Binder substitutions against porphobilinogen deaminase

Our target is porphobilinogen deaminase from Chlorobium phaeobacteroides, an enzyme of tetrapyrrole biosynthesis. The site spans helices, strands and loops, and mixes hydrophobic side chains with charged ones and exposed backbone.

The target sequence: MKKQLIIGTRSSPLALWQAEFTKAELSRHYPELDITLKLVKTTGDVLLDSPLSKIGDMGLFTKDIEKHLIAKEIDLAVHSLKDVPTSTPEGLIITSFTEREDTRDVIISRSGETLLNLPQNARIATSSLRRMSQLLSMRPDFEICDIRGNLNTRFKKFDEGEFDAMMLAYAGVFRLKFSDRISEILPHDVMLPAVGQGALGIETRVDDEQTREIVRILNHSNTEYCCRAERALLRHLQGGCQIPIGAYASFKNGTLKLLAFVGSVNGKIGLRNEITKTGLVSPEQAEEAGIELAKELLKQGADEILSEIRKTR

We start from a 63-residue minibinder: SLEEQIEKLPKAEEMFKNRIKQIISENGGKLTFYVKQKIGNQLRFYKYYKEKTLKKIEELLKQ

The predicted pose of the binder on its target:
């Protein structure tokens, strides 16, 4: 029986929260397991003045932690799943998808304004092309401003800056106890989240059977179905991390519903579609649904939208 | 207040109507596939705020 487990983590408050949460949950099920955290500095943490599209496409937030995993210096890595590329390095696998937190995006506004009530030409802080595309499709007057850093840094920059609002994921805001800052929680009809948003992905070595077995106790079956459908859609669209693509799946009683969006960065063109599949008995069937919806979006013109975005990168 | 919530309904509706007029005008009056997609997005936006406001009014009336 494995007696020691090392969790690799970044030093940001949210990453530490996620690692401590994972440690606590594993300790509850395996009280004799000795679990320690190892801090890993990532290149993405130090390249904060580069466009997020380049940081995400290069996998800079996950790459350094994955090197430690391959080198057997850590046994598992805990990620916000939305930050993990849909293709993992050879020899690594996402072994568990944790029970999903609220997937919605939130508005943090200076005076409590909603998306509807923000002033003409309001300055909205986000570096996410997914958020930018959807915001501009609804409020083409908004000025989208770049903002970088971990969650705490972004709050500091927002408080010190001249932005009217910023957008964050509910899950991070809630976990770090900033819920009193939320002005509005946006429904999926208005803002589709990032693929995998709200879930943690726990990454292990494929050949480490003992660690995989331990970690699988944290897997949430419905979340796995949803996230694998969303990730298969994104993979098939060849979207990378910083493409204007959003998706949300729900899974209940063998029925998967998957919503997806592909749009131009400026918000002038956007495609939204959905698929429903019933009688699912495996996550592979959820992936097939994701691929099917991706193919439908490509047929509707998503390939042209994505091609234009790739030309201007 | 109840009065504040009631005033939000016509504001949301006017914003929606003006946005639809703008979208159609920017595309030469044509209802192409992409124009219909943009209108659909605006409709979801409008429906959300309409339903949110009506729900808030109902809550205030139960006080």
């Amino acid at each position: 029986m494995k007696k020691q487990l090392i969790i690799g983590t970044r030093s940001s408050p949210l990453a530490l929260w996620q690692a401590e949460f994972t440690k606590a949950e594993l300790s509850r099920h395996y009280p004799e397991l000795d679990i320690t955290l190892k801090l890993v500095k990532t290149t993405g943490d130090v390249l904060l003045d580069s466009p997020l599209s380049k940081i995400g496409d290069m996998g800079l937030f996950t790459k350094d932690i994955e090197k430690h995993l391959i080198a057997k210096e850590i046994d598992l890595a805990v990620h916000s799943l939305k930050d993990v590329p849909t293709s993992t390095p050879e020899g690594l696998i996402i072994t568990s998808f944790t029970e999903r937190e609220d997937t919605r995006d939130v508005i943090i506004s200076r005076s409590g304004e909603t998306l509807l009530n923000l002033p003409q030409n309001a300055r909205i802080a986000t570096s996410s092309l997914r958020r930018m595309s959807q915001l501009l499709s609804m409020r083409p007057d908004f000025e989208i401003c770049d903002i970088r850093g971990n969650l705490n840094t972004r709050f500091k920059k927002f408080d010190e800056g001249e932005f009217d609002a910023m957008m964050l994921a509910y899950a991070g805001v809630f976990r770090l106890k900033f819920s009193d800052r939320i002005s509005e929680i946006l429904p999926h009809d208005v803002m589709l989240p990032a693929v995998g948003q709200g879930a943690l992905g726990i990454e292990t070595r494929v050949d480490d059977e003992q660690t995989r077995e331990i970690v699988r106790i944290l897997n949430h079956s419905n979340t796995e179905y949803c996230c694998r459908a969303e990730r298969a859609l994104l993979r098939h669209l060849q979207g990378g991390c910083q493409i204007p693509i959003g998706a949300y799946a729900s899974f209940k009683n063998g029925t998967l519903k998957l919503l997806a969006f592909v749009g131009s960065v400026n918000g002038k063109i956007g495609l939204r579609n959905e698929i429903t599949k019933t009688g699912l008995v495996s996550p592979e069937q959820a992936e097939e649904a994701g691929i099917e919806l991706a193919k439908e979006l490509l047929k509707q013109g998503a390939d042209e939208i994505l091609s234009e975005i790739r030309k201007t990168r | 207040s109840l009065e504040e919530q009631i005033e939000k309904l016509p504001k949301a509706e006017e914003m929606f109507k003006n946005r639809i007029k703008q979208i159609i005008s920017e595309n030469g009056g044509k209802l192409t596939f992409y124009v219909k997609q943009k209108i659909g997005n605006q409709l979801r936006f409008y429906k959300y705020y309409k339903e949110k406001t009506l729900k808030k009014i109902e809550e205030l009336l139960k006080q």

The binder meets the site mainly through its second helix, with help from its first. The structures and binding effects we discuss may be plausible, but all are computed rather than measured. Each mutant is made from, and compared with, the parent sequence, meaning the best design so far.

1. We begin with F33Q and Y48N together, both in the second helix. F33 rests against target L271 and Q300, while Y48 lies against target E184, P187 and V190 and hydrogen-bonds to E184 and the I185 backbone. This mutant is predicted to be a far weaker binder than the parent sequence, which we keep. It cannot be placed reliably on the target. Losing the aromatic rings is a likely cause, though we cannot divide the blame between them.

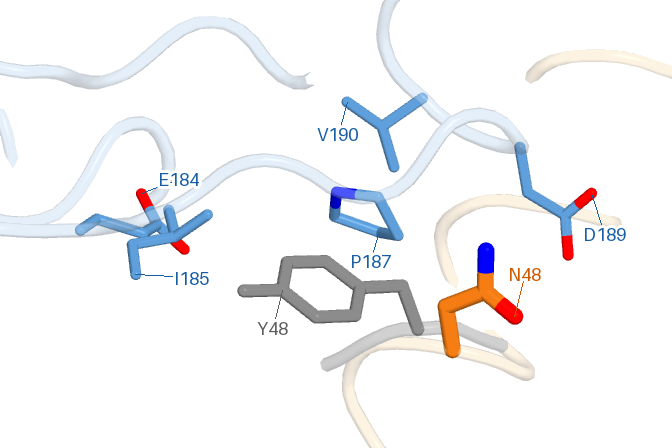
Y48N laid onto the parent's pose near target E184, I185, P187 and V190, with the old side chain gray, the new one orange and target residues blue. Here and below, any dashes link polar atoms that lie close in one sampled model; a bond that most other predictions lack is treated as absent in the text.

2. Next is R44Q. This second-helix arginine hydrogen-bonds to the backbone of target D189 and touches both D189 and the like-charged R272. The predicted effect on binding is strongly unfavorable, and we keep arginine. No dependable binding geometry emerges. Its reach toward the acidic D189 may be worth more than any repulsion from R272 costs.

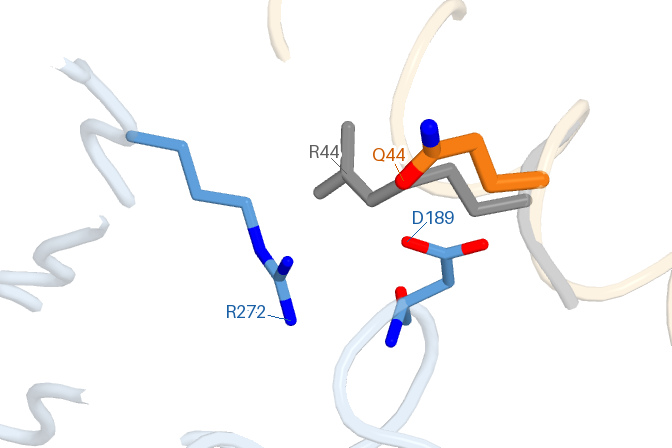
R44Q beside target D189 and R272.

3. Y48Q alone replaces the tyrosine that spans target E184, I185, P187 and V190. The mutant gives a large loss in predicted affinity and is set aside. Its placement is again uncertain. Glutamine can still form hydrogen bonds, which suggests that the ring's surface and reach matter here.

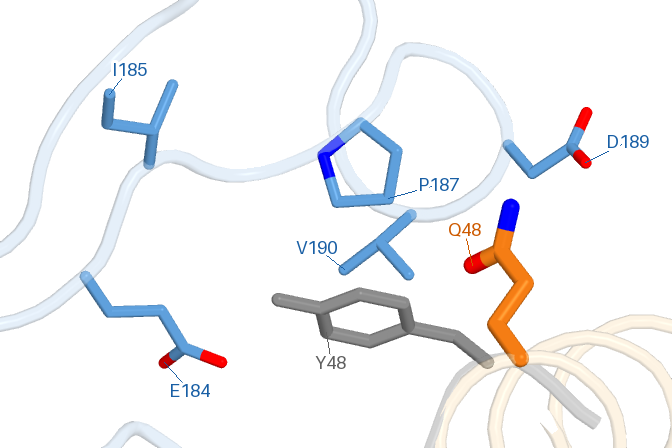
Y48Q laid onto the parent's pose, with target E184, I185, P187 and V190.

4. F45L changes a second-helix residue nestled against target L115, L116 and M138. After this substitution, the binder is expected to lose affinity, so F45 stays. Leucine keeps M138 and reaches target V190, but lets go of L115 and L116, and binder R19 leaves target P140. The smaller side chain probably fills this hydrophobic patch less well.

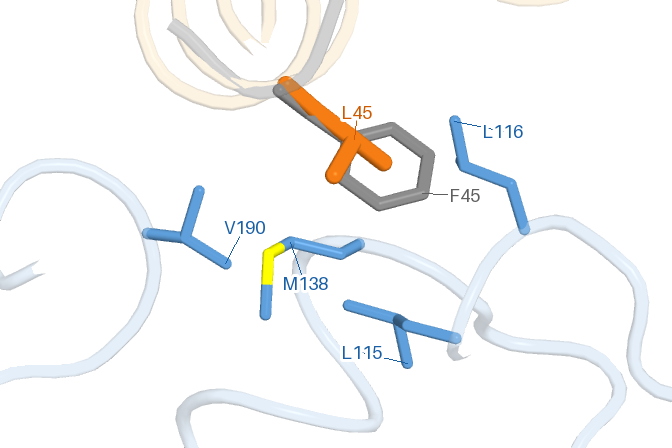
F45L among target L115, L116, M138 and V190.

5. Now we pair Y34Q with Q37A in the second helix. Y34 leans on target I269 and L271, and Q37 hydrogen-bonds to the backbone of target R272. The mutant is a weaker predicted binder, and neither substitution is kept. We have no trustworthy pose to inspect; the lost ring, the lost hydrogen bond or both could be responsible.

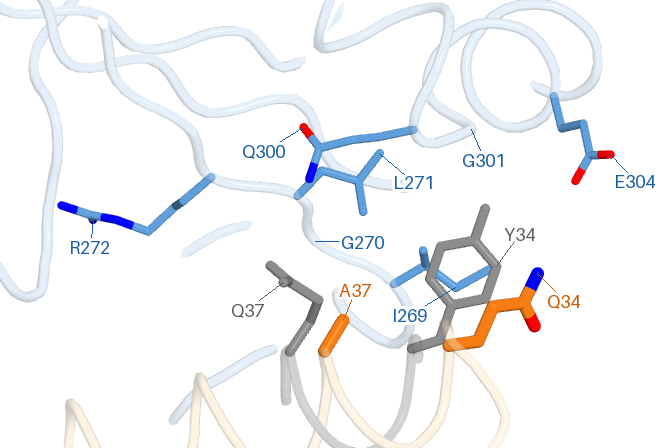
Y34Q and Q37A near target I269, L271 and R272.

6. K38L replaces a second-helix lysine that lies against target K268. The computed verdict on binding is strongly favorable, and this becomes the parent sequence. Leucine touches both K268 and target I269. Elsewhere, binder R19 gains a hydrogen bond to the target's S137 backbone, and binder Y49 reaches target T114. Plausibly, it helps to remove a positive charge beside K268 while offering a hydrophobic surface to that loop.

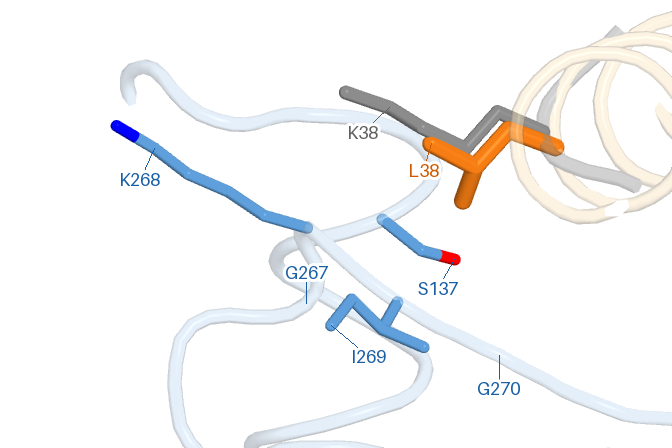
K38L beside target S137, K268 and I269.

7. K11E reverses the charge of a first-helix residue that hydrogen-bonds to target N117. Predicted affinity comes out about level, and the parent sequence stands. Glutamate finds no lasting partner, and contacts along the second helix shift, with both gains and losses. The bond to N117 appears dispensable.

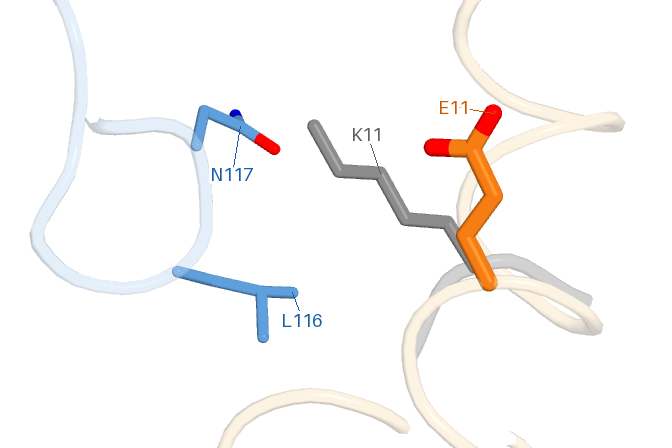
K11E near target L116 and N117.

8. L38I puts an isomer in place of the leucine touching target K268 and I269. After this substitution, the binder is modelled to lose affinity, so we keep leucine. Isoleucine holds on to K268 but not I269. Since both residues are hydrophobic, shape is the likely difference: isoleucine branches closer to the backbone and is also less comfortable in a helix.

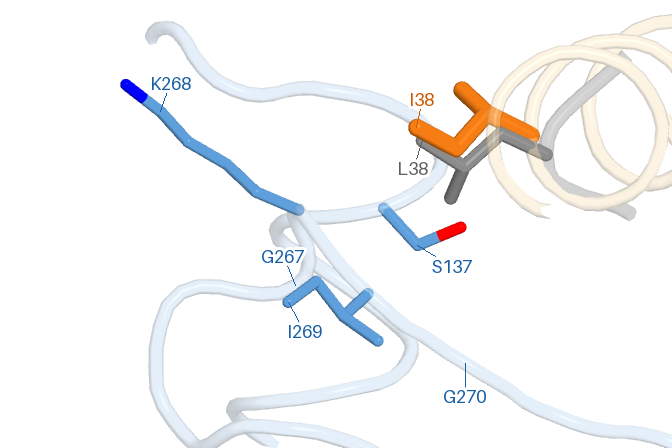
L38I beside target S137, K268 and I269.

9. Q42N shortens a second-helix side chain that hydrogen-bonds to the backbone of target S137. This mutant is a stronger predicted binder, and we carry Q42N forward with K38L. Asparagine preserves the bond, and binder L38 now touches S137 too. The shorter amide may let the helix settle closer, with less flexibility to give up on binding.

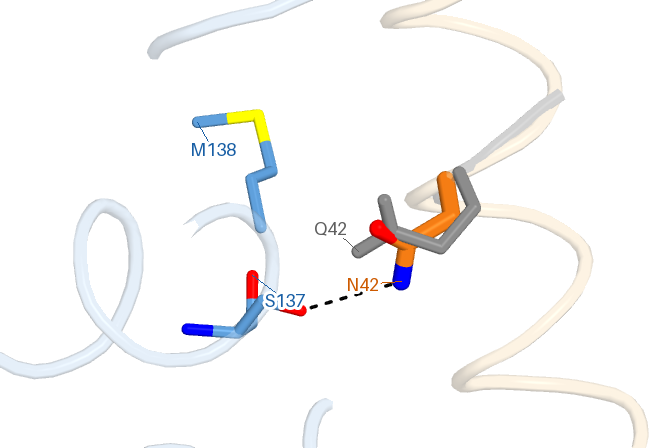
Q42N with target S137 and M138.

10. Y49R changes a second-helix tyrosine that sits against target T114, L116 and E184, hydrogen-bonding to E184 and to the backbone of L115 and L116. The prediction for binding is strongly unfavorable, and Y49 stays. The mutant has no well-defined position on the target. Arginine could in principle pair with E184, but that seems a poor replacement for a rigid ring with a well-placed hydroxyl.

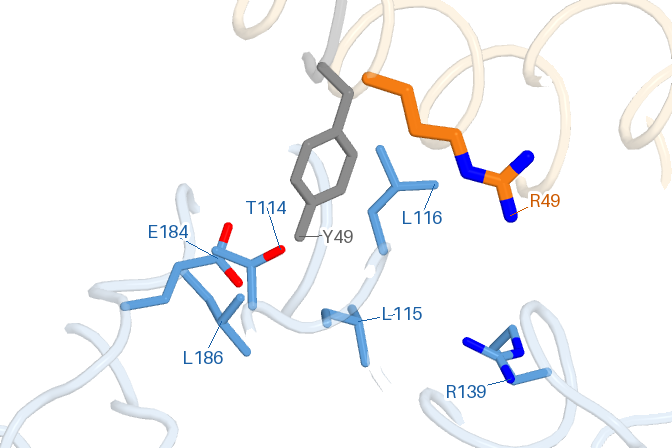
Y49R among target T114, L115, L116 and E184.

11. Back in the first helix, M15Q replaces a methionine touching target L116 and R139. The result is near parity in predicted affinity, and the parent sequence is unchanged. Glutamine still touches L116 and hydrogen-bonds to its backbone, but gives up R139. Binder A12 loses L116, while binder Y34 gains a bond to the target's G301 backbone. These changes may roughly cancel.

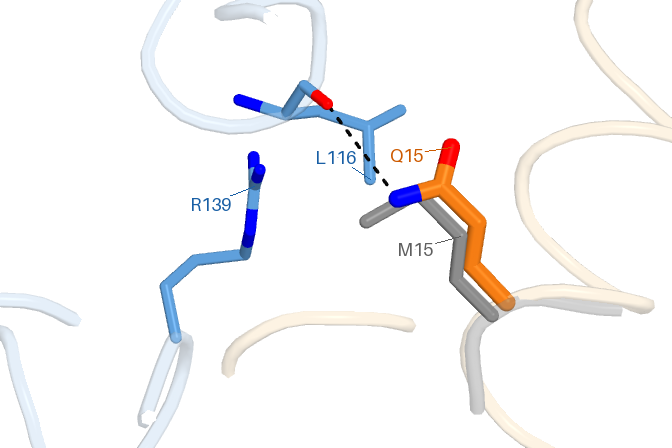
M15Q beside target L116 and R139.

12. Now consider M15F with N41I. M15 contacts target L116 and R139, while N41, in the second helix, only grazes target F261, G270 and R272. With both substitutions, the binder is expected to gain affinity, and both enter the parent sequence. F15 keeps the methionine's partners, and I41 settles against G270. Binder F16 now meets target L116 and M138, and binder R19 bonds to the M138 backbone, although some contacts go, including binder Q37's bond to R272. Added hydrophobic burial is a reasonable explanation, but we cannot credit either substitution alone.

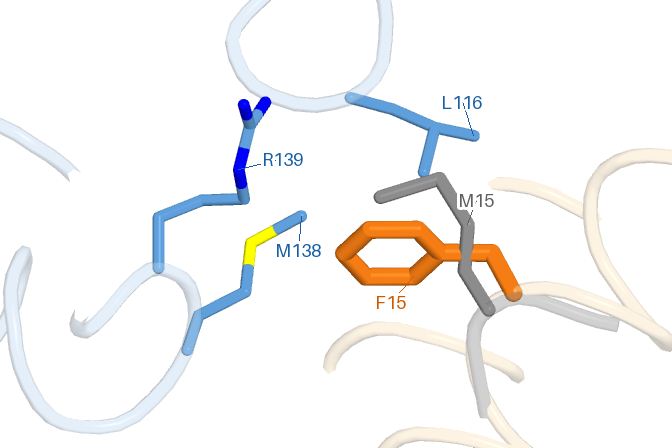
M15F with target L116, M138 and R139.

13. L38F enlarges the leucine that now lies against target S137 and K268. This mutant is predicted to bind far more weakly than the parent sequence, and we drop it. The ring keeps both partners and adds target G267, so the local contacts do not explain the loss. Farther away, binder F16 and R19 lose their links to target M138, and binder Y49 no longer rests against target E184. Perhaps the extra bulk shifts how the whole binder sits.

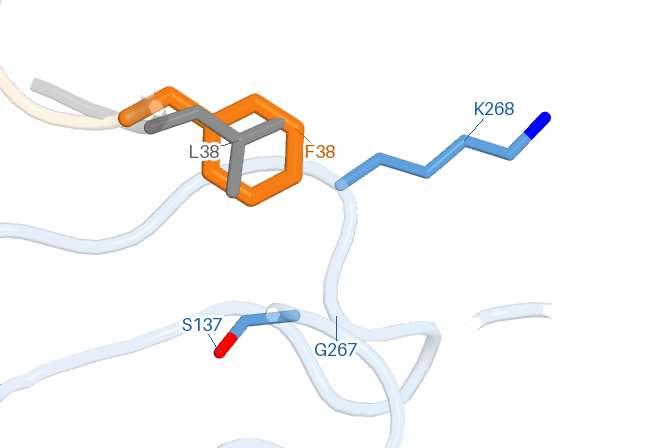
L38F beside target S137, G267 and K268.

14. F16W and R19K come together in the first helix. F16 touches target L116 and M138; R19 lies against target P140 and hydrogen-bonds to the S137 and M138 backbone. The computed effect on binding is strongly unfavorable, and neither is kept. Tryptophan retains only L116, lysine retains only the bond to M138, and binder F15 loses target L116 and R139. The larger ring may displace the helix, or lysine may fail to bridge the backbone as arginine does; this pair cannot tell us which.

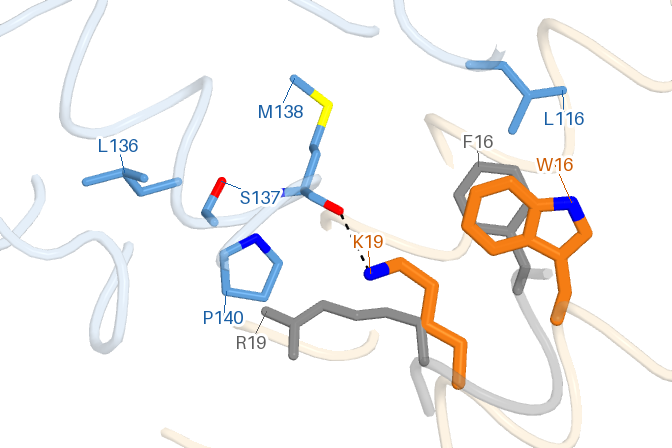
F16W and R19K near target L116, S137, M138 and P140.

The best design in this series is mutant 12, carrying M15F, K38L, N41I and Q42N. It is predicted to bind far better than the starting design, and its interface is modelled with confidence.

Its sequence: SLEEQIEKLPKAEEFFKNRIKQIISENGGKLTFYVKQLIGINLRFYKYYKEKTLKKIEELLKQ

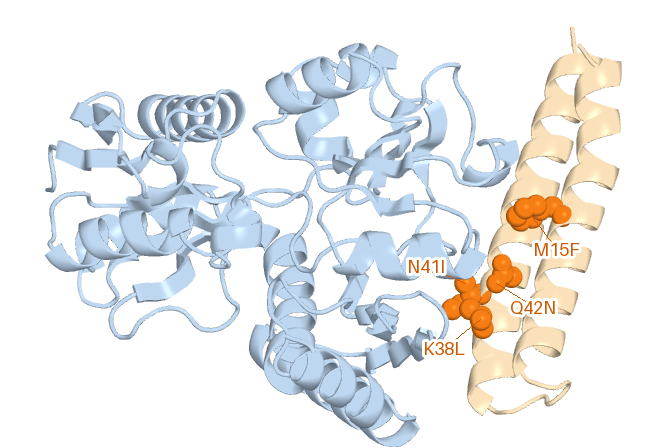
The final complex, with the target pale blue, the binder pale orange and the side chains that differ from the start as orange spheres.

So what does this target want? The predictions favor an aromatic face on the binder's second helix: Y48 and Y49 around target E184, bonding to it and to nearby backbone, and F45 against target M138. Binder F33 and Y34 cover target L271, though each was changed only in a pair. Arginine is preferred to glutamine at binder position 44, despite the nearby target R272.

Around target S137 and K268, the predictions favor a close fit, with leucine at binder position 38 and the short amide of asparagine at 42. They also favor binder F15 with I41, and keeping F16 with R19, which bonds to the target backbone. Binder positions 11 and 15 tolerate the polar substitutions tried. The things to avoid, on this computed evidence, are trading the second helix's interface rings for smaller or charged side chains, and putting positive charge, early branching or aromatic bulk at position 38.